Side-chain swaps in a nanobody against ribonuclease P protein

The target is the ribonuclease P protein component from Clostridia.

Target sequence: MKRCYSLKRNKEFRRVYRNGKTVGSHTLVLIYLSGRQPEKRIGFAVGKKIGSAVVRNRVKRRLREAVTPLLPEIAPGCRLIFIARLPILDASFQEIESTVRRLVQKAGLLG

Starting nanobody, numbered sequentially rather than by an antibody scheme: DVQLVESGGGLVQPGGSLRLSCAASESIRRFLLMAWYRQGPGEQRELVAVIVDETFEDYADSVKGRFTISRDNAKNMVYLLMSNLRPEDTAVYYCNRGFSGPWGQGTQVTVSS

The predicted pose of the binder on its target:
């Protein structure tokens, strides 16, 4: 995923937590917020209960890979945070990819 | 809407500890995000801690390492464990499922020597 699509700063994440809406699935939670700026920004959060640093980085990488092909279809001006739930450890990449699409669609941000 | 009742505040010395509780009138399992906020005298309400699902927590920089958020979905409770309290932590503390209302009465925490 290109760097220009990434949420980078702690205060950007906190703005989304503070003002965003949530939609969940078995493996993921999506927090989403519409913004005034034209760029879309995507962040990934994998908490310590998911596993070791190696495991958490692998999960983040799989999430980035699953989101990247969907980026052209995601509405402009939004901020998304994907948060891993524990069952993601047992999910195939195809399950993660379909879940990402379904959550973005539930948020009304696909199209 | 869900009713949220905060409790556990009080007067404490610097360096002390408190555990705040938030009791919900409905099952909180359906609320993936729960959070604690605080409002000091003459200040805007600010986010202190957030918990998403059972796996992810985040904190304001000013409280990181000192505060711990947790939730008990079976008891419909959210907690904030506060340690090493400082005078600047003095505020009314609120829980919520986001930043939107309605807000409860909050619970006063006063840190004073």
């Amino acid at each position: 995923m290109k760097r220009c699509y990434s949420l980078k700063r702690n205060k950007e994440f906190r703005r989304v937590y503070r003002n965003g809406k949530t939609v969940g699935s078995h493996t993921l939670v999506l927090i989403y917020l519409s913004g005034r700026q034209p760029e879309k920004r995507i962040g990934f959060a994998v908490g310590k209960k998911i596993g070791s640093a190696v495991v958490r980085n692998r999960v983040k990488r799989r999430l980035r890979e699953a989101v990247t092909p969907l980026l052209p279809e995601i509405a402009p001006g939004c901020r998304l945070i994907f948060i891993a739930r524990l069952p993601i450890l047992d999910a195939s990449f195809q399950e993660i990819e379909s879940t990402v699409r379904r959550l973005v669609q539930k948020a009304g941000l696909l199209g | 809407d869900v009713q949220l009742v905060e409790s556990g505040g009080g007067l404490v010395q610097p360096g002390g500890s408190l555990r705040l509780s938030c009791a919900a009138s409905e099952s909180i399992r359906r609320f993936l995000l729960m959070a604690w906020y605080r409002q000091g005298p003459g200040e805007q309400r600010e986010l202190v801690a957030v918990i998403v699902d059972e796996t992810f927590e985040d904190y304001a920089d000013s409280v990181k390492g000192r505060f711990t958020i947790s939730r008990d979905n079976a008891k419909n409770m959210v907690y904030l464990l506060m340690s090493n309290l400082r005078p600047e932590d003095t505020a009314v503390y609120y829980c919520n499922r986001g930043f939107s209302g309605p807000w409860g009465q909050g619970t006063q925490v006063t840190v004073s020597s």

Every structure and outcome here is a computed prediction, and none has been tested by experiment.

Step 1. Would V52P, F56L and F99D together be considered an affinity-maturing change?

Prediction: No, they sharply erode modelled affinity, so the starting design remains the parent sequence, the best so far. Binder Phe56 lies against target Tyr17, Ala45 and Ile83, while leucine reaches only Ile83. Binder Pro52 trades target Val29 for Tyr17, and binder Asp99 loses the backbone hydrogen bond to target Arg18. Any of these losses could contribute.

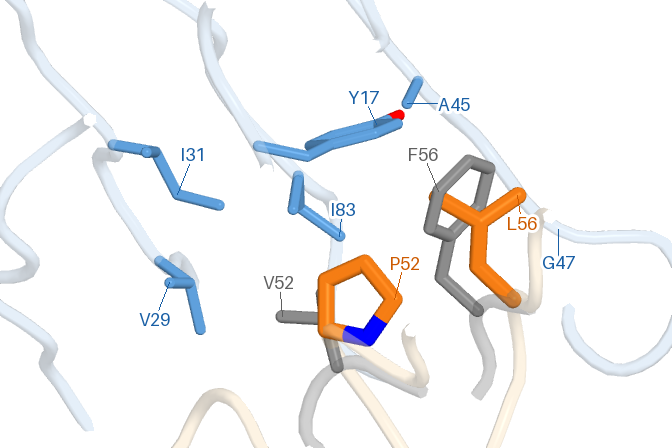
F56L and V52P near target Tyr17, Val29 and Ile83, with old side chains gray, new ones orange and target residues blue. Each close-up shows one of several predicted models, with close polar atoms joined by dashes; some don't hold up in repeat predictions, and the text doesn't count them.

Step 2. Imagine a binder that differs from the parent sequence only by F56Y and G98N. How would its affinity compare?

Prediction: Higher computed affinity, and both swaps are carried forward. In the binder's CDR2 loop, Tyr56 keeps the ring's packing and adds a hydrogen bond to target Tyr17. Binder Asn98, like the glycine before it, only grazes target Arg18, while binder Leu47 settles against target Arg14 and Arg18. The new hydroxyl is a plausible cause, though neither swap is tested alone.

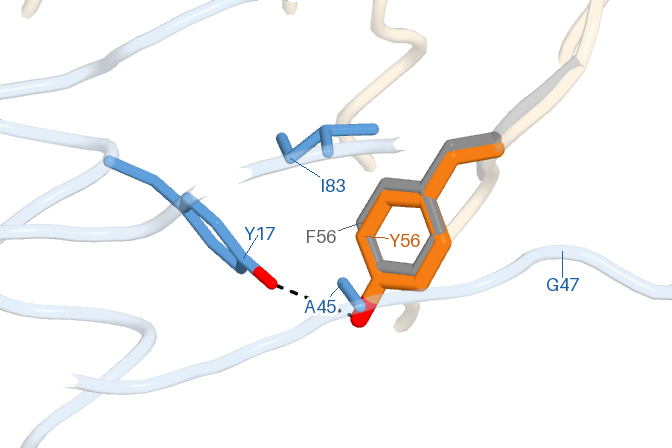
F56Y among target Tyr17, Ala45, Gly47 and Ile83.

Step 3. In terms of binding, is the V50M, Y59Q and F99Q variant an improvement or a regression?

Prediction: A large predicted regression. Binder Gln99 still leans on target Arg18 but lacks the backbone hydrogen bond. Binder positions 50 and 59 keep their contacts, yet binder Leu33 leaves target Tyr17, and binder Leu47 leaves target Arg14 and Arg18, suggesting a looser fit along this helix.

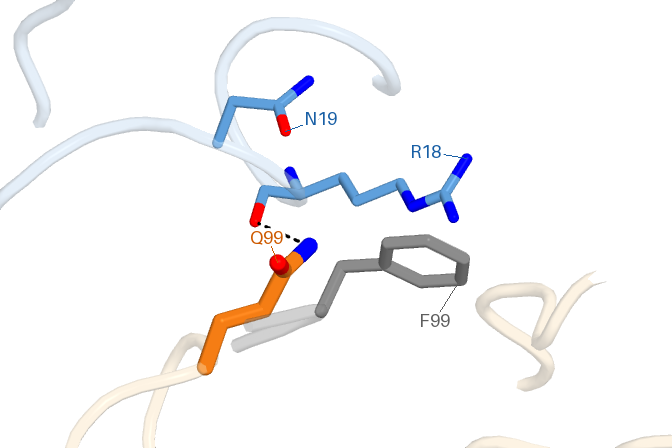
F99Q beside target Arg18 and Asn19.

Step 4. How would you rate I28L, F99A and G101Y as a modification to binding?

Prediction: Beneficial, most likely, and all three join the parent sequence. Binder Ala99 gives up the ring's packing on target Arg18 but keeps the backbone hydrogen bond, so the ring seems dispensable. Binder Leu33 gains target Ile31, while binder Leu47 slips off target Arg18. Binder positions 28 and 101 make no lasting contact before or after, and the gain has no clear explanation.

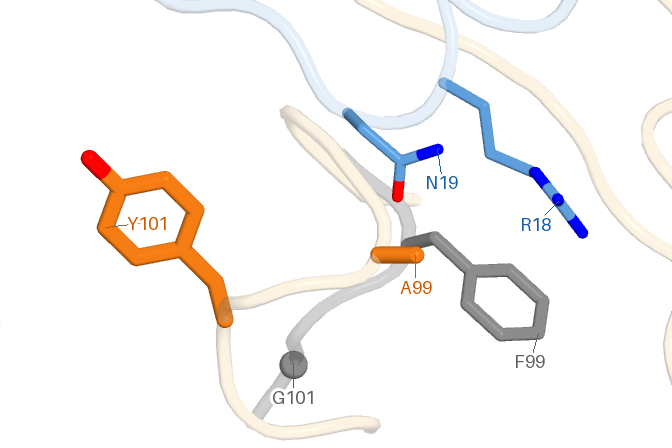
F99A and G101Y with target Arg18 and Asn19.

Step 5. Would L32N with Y56A count as affinity maturation?

Prediction: No, expected affinity falls steeply. Binder Asn32 rests on target Val29, as leucine does. Binder Ala56, however, loses the hydrogen bond and the packing on target Tyr17 and Ala45, and scarcely reaches Ile83. A methyl group probably leaves too much of this nonpolar surface uncovered.

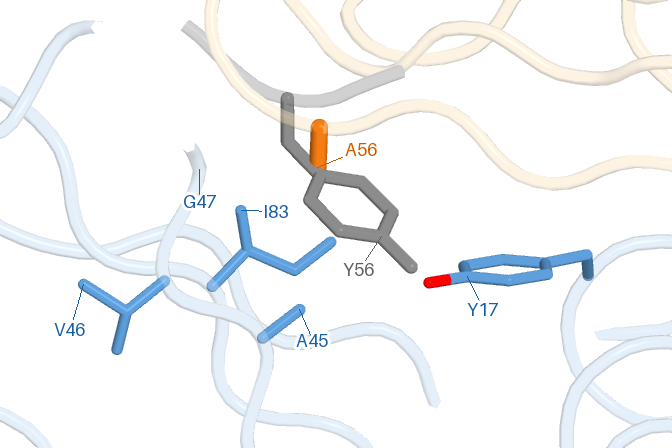
Y56A facing target Tyr17, Ala45 and Ile83.

Step 6. Suppose the parent sequence changes only by V52L, Y56V and A99E. How would affinity compare?

Prediction: Much lower computed affinity. In the parent sequence, Val52 and Tyr56 both press on target Ile83, and Ala99 bonds to the backbone of target Arg18. The variant cannot be placed reliably on the target, so there are no new contacts to explain the drop.

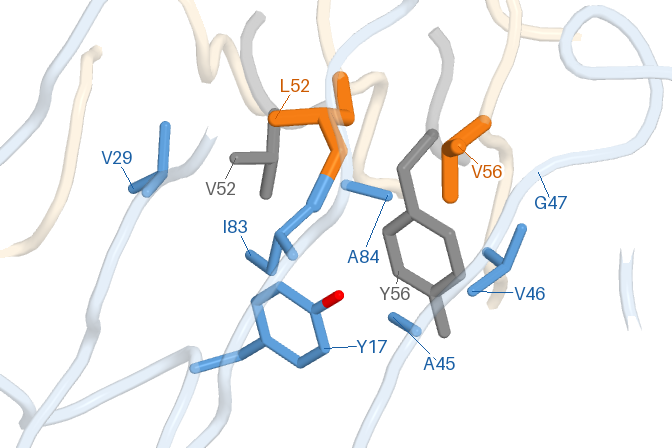
Y56V and V52L near target Tyr17, Val29, Ala45 and Ile83.

Step 7. Is Y56L with A99M an improvement or a regression in binding?

Prediction: Neither; it is modelled about on par, and the parent sequence stays. Binder Leu56 loses target Tyr17 but still covers Ala45 and Ile83. Binder Met99 keeps the backbone bond to target Arg18 and adds packing there, as does binder Leu47, while binder Leu32 gains target Thr22. These additions may offset the missing ring.

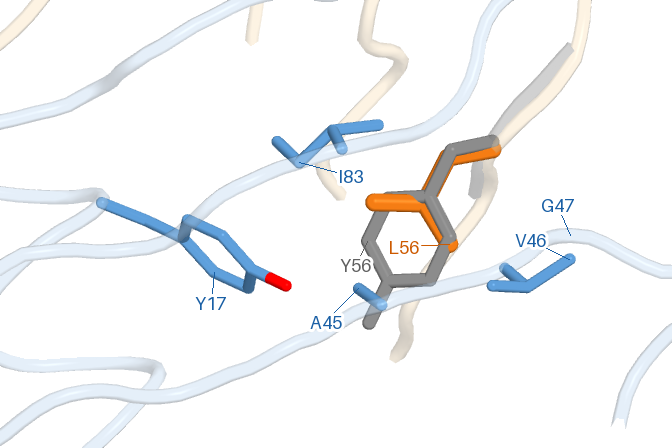
Y56L beside target Tyr17, Ala45 and Ile83.

Step 8. How do T55V, A99G and Y101D rate as a change to binding?

Prediction: Harmful, most likely. Binder Thr55 touches target Ile50 and hydrogen-bonds to the backbone of target Ala84. Valine, similar in shape but without a hydroxyl, loses both and meets target Lys49 and Leu86 instead. Binder Gly99 drops the bond to target Arg18, perhaps through added flexibility, and binder position 101 still has no stable contact.

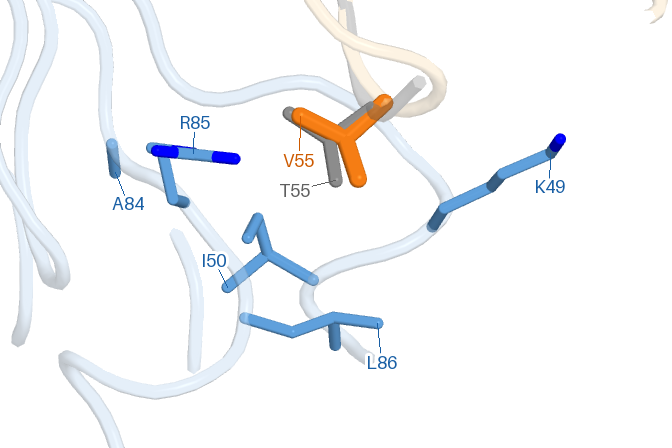
T55V among target Lys49, Ile50, Ala84 and Leu86.

Step 9. Would V52E, D53Y and Y56Q mature affinity?

Prediction: No, they severely erode predicted affinity. No dependable binding arrangement emerges, so any reason rests on the parent sequence. The swaps put polar groups where binder Val52 and Tyr56 cover the nonpolar patch around target Ile83, and remove the charge that pairs binder Asp53 with target Arg85.

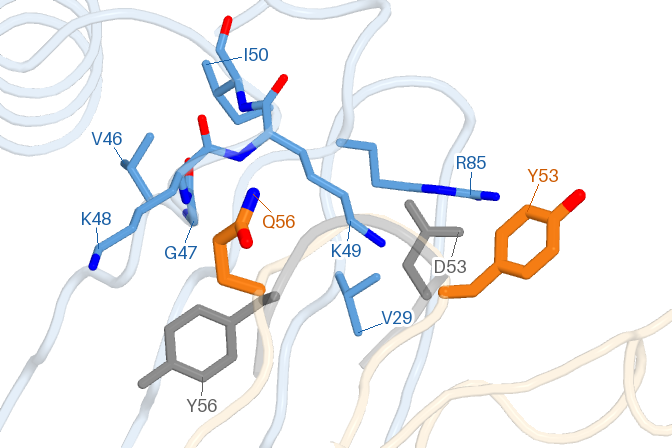
Y56Q and D53Y laid onto the parent sequence's pose, near target Val29, Gly47 and Arg85.

Step 10. Picture the parent sequence with only L32N and N98Y changed. How would its affinity compare?

Prediction: Far lower modelled affinity. Binder Asn32 keeps target Val29 and even adds packing and a hydrogen bond with target Thr22. In the current parent sequence, Asn98 hydrogen-bonds to the backbone of target Gly20, and tyrosine loses that link. This loss, or the cost of partly burying an amide at binder position 32, may outweigh the new contacts.

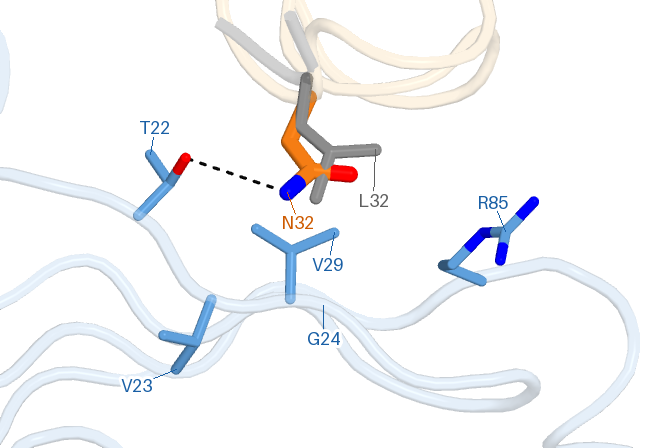
L32N beside target Thr22 and Val29.

Step 11. For binding, is the L32I, Y56S and N98S variant an improvement or a regression?

Prediction: A large computed regression. Binder Ile32 keeps target Val29 and adds Thr22, but both serines seem too short. Binder Ser56 merely brushes the surface that tyrosine covers, and binder Ser98 makes no bond to target Gly20. Binder Leu33 also parts from target Ile31.

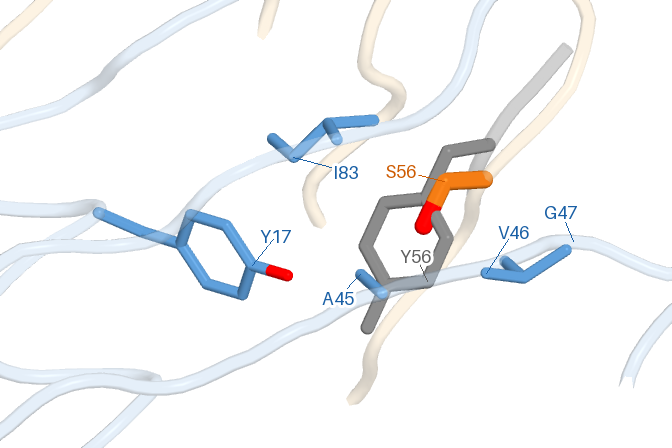
Y56S facing target Tyr17, Ala45, Gly47 and Ile83.

Step 12. How would you rate D53Y, E54D and N98H for binding?

Prediction: Very harmful, most likely. Binder Tyr53 lies against target Val29 and Arg85 but cannot form the salt bridge. Binder His98 loses the bond to target Gly20, and binder Leu33 loses target Ile31. Binder Asp54 still bonds to target Lys49 through its backbone, which makes the other two swaps likelier causes.

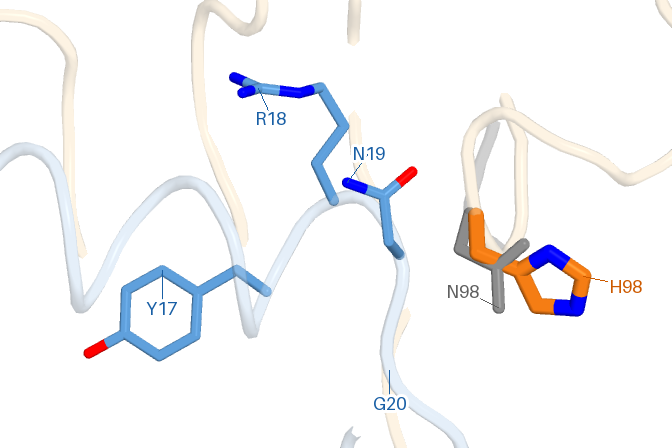
N98H near target Arg18, Asn19 and Gly20.

Step 13. Would L33I, T55W and D58E be an affinity-maturing combination?

Prediction: No, expected affinity drops greatly. Binder Trp55 spreads over target Lys49, Ile50, Arg85 and Leu86 but forfeits the hydrogen bond to Ala84. Binder Glu58 loses aspartate's salt bridge to target Arg14, and binder Ile33 exchanges target Ile31 for Thr22. Added bulk apparently does not make up for well-placed polar groups.

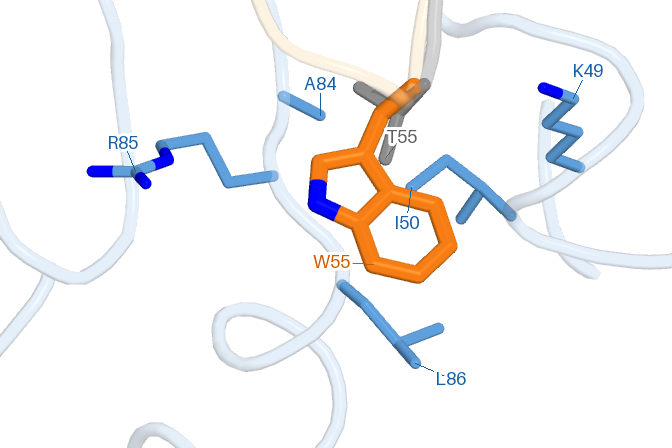
T55W among target Lys49, Ile50, Ala84, Arg85 and Leu86.

Step 14. Imagine L32V and D53K as the only differences from the parent sequence. How would affinity compare?

Prediction: Much lower predicted affinity. Binder Lys53 puts a positive charge beside target Arg85, replacing a salt bridge with probable repulsion. Binder Val32 keeps target Val29 and adds Thr22, while binder Leu33 loses target Ile31. The charge reversal is the likelier cause, though it is not isolated.

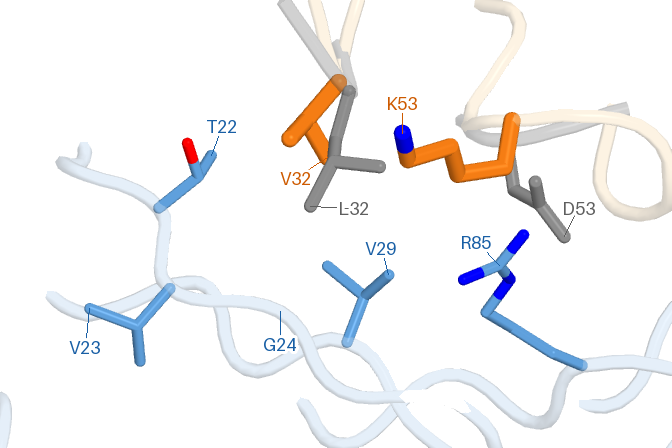
L32V and D53K with target Thr22, Val29 and Arg85.

Step 15. Is the V52I, D53E and N98D variant an improvement or a regression in binding?

Prediction: A steep modelled regression. Binder Ile52 adds target Tyr17 and Ile31 to valine's contacts, and binder Glu53 keeps the salt bridge. However, binder Asp98 loses the bond to target Gly20, possibly because a carboxylate cannot donate a hydrogen bond as an amide does. Binder Leu33 again loses target Ile31, and crowding by the larger side chains may also contribute.

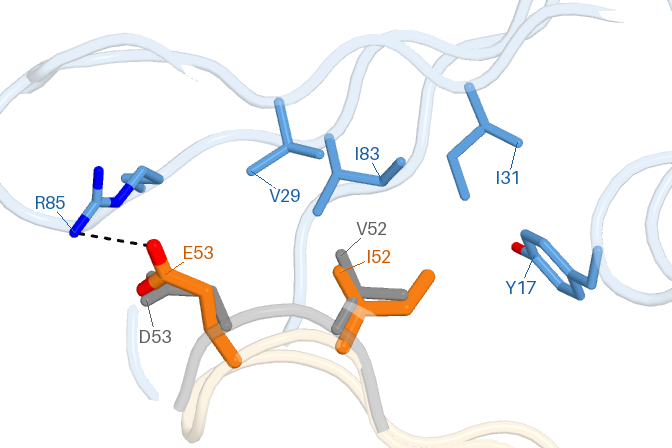
V52I and D53E near target Tyr17, Val29, Ile31, Ile83 and Arg85.

Step 16. How do R29S and A99S rate as a modification to binding?

Prediction: Neutral, most likely, so neither is kept. Binder position 29 has no persistent contact either way. Binder Ser99 preserves the backbone bond to target Arg18 and adds hydrogen bonds to that backbone and to target Asn19. These may do little more than replace bonds to water.

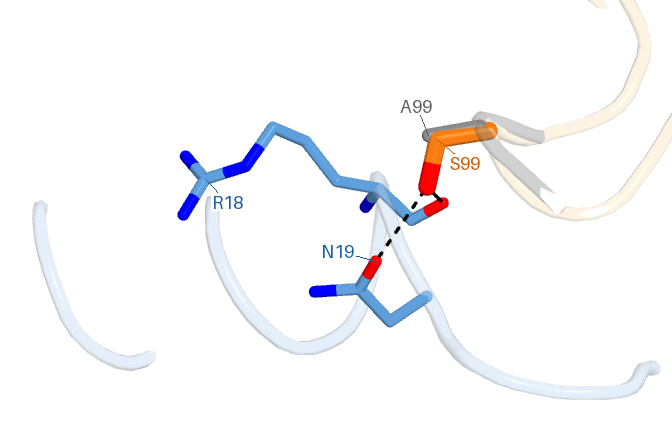
A99S beside target Arg18 and Asn19.

Step 17. Would L33Y, Y56L and A99Q be considered affinity-maturing?

Prediction: No, they strongly erode computed affinity. Binder Tyr33 keeps its packing and adds a hydrogen bond to the backbone of target Tyr17, while binder Leu56 keeps its packing but loses its bond to that residue. Binder Gln99 bonds to target Asn19 instead of Arg18, and binder Asn98 lets go of target Gly20. Since Y56L is tolerated in step 7, suspicion leans toward the other swaps.

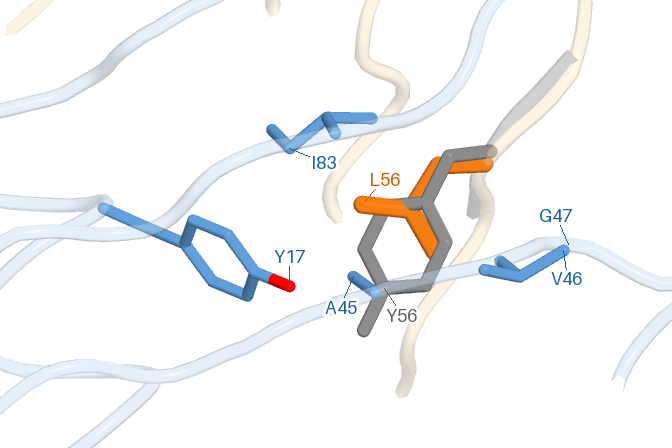
Y56L among target Tyr17, Ala45, Gly47 and Ile83.

The best design overall comes from step 4 and carries I28L, F56Y, G98N, F99A and G101Y. It is predicted to bind far better than the start, with a confidently modelled interface.

Final sequence: DVQLVESGGGLVQPGGSLRLSCAASESLRRFLLMAWYRQGPGEQRELVAVIVDETYEDYADSVKGRFTISRDNAKNMVYLLMSNLRPEDTAVYYCNRNASYPWGQGTQVTVSS

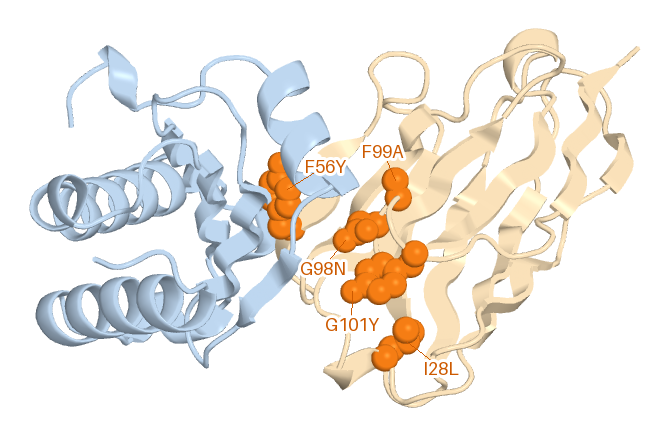
The whole final complex, with the target pale blue, the binder pale orange and side chains that differ from the start as orange spheres.

What does this target want from a binder? The predictions favor nonpolar cover over target Tyr17, Val29, Ile31, Ala45 and Ile83, supplied by binder Leu32, Leu33, Val50, Val52 and Tyr56. At binder position 56, tyrosine offers both packing and a hydrogen bond. Leucine holds level there in one combination, while variants with alanine, serine, valine or glutamine all fare much worse.

Around that patch, the predictions favor precisely placed polar groups: binder Asp53 against target Arg85, binder Asp58 and Asp61 against target Arg14, and binder Thr55 and Asn98 bonding to the target backbone at Ala84 and Gly20, respectively. At binder position 99, the backbone bond to target Arg18 seems to matter more than size, and alanine, serine, methionine and phenylalanine all preserve it.

The predictions disfavor removing or reversing the charge at binder position 53, replacing binder Thr55 or Asn98, and putting glycine, glutamine or an acidic residue at binder position 99. Extra contacts elsewhere do not rescue those variants. Because the swaps always come in groups, each preference remains an inference.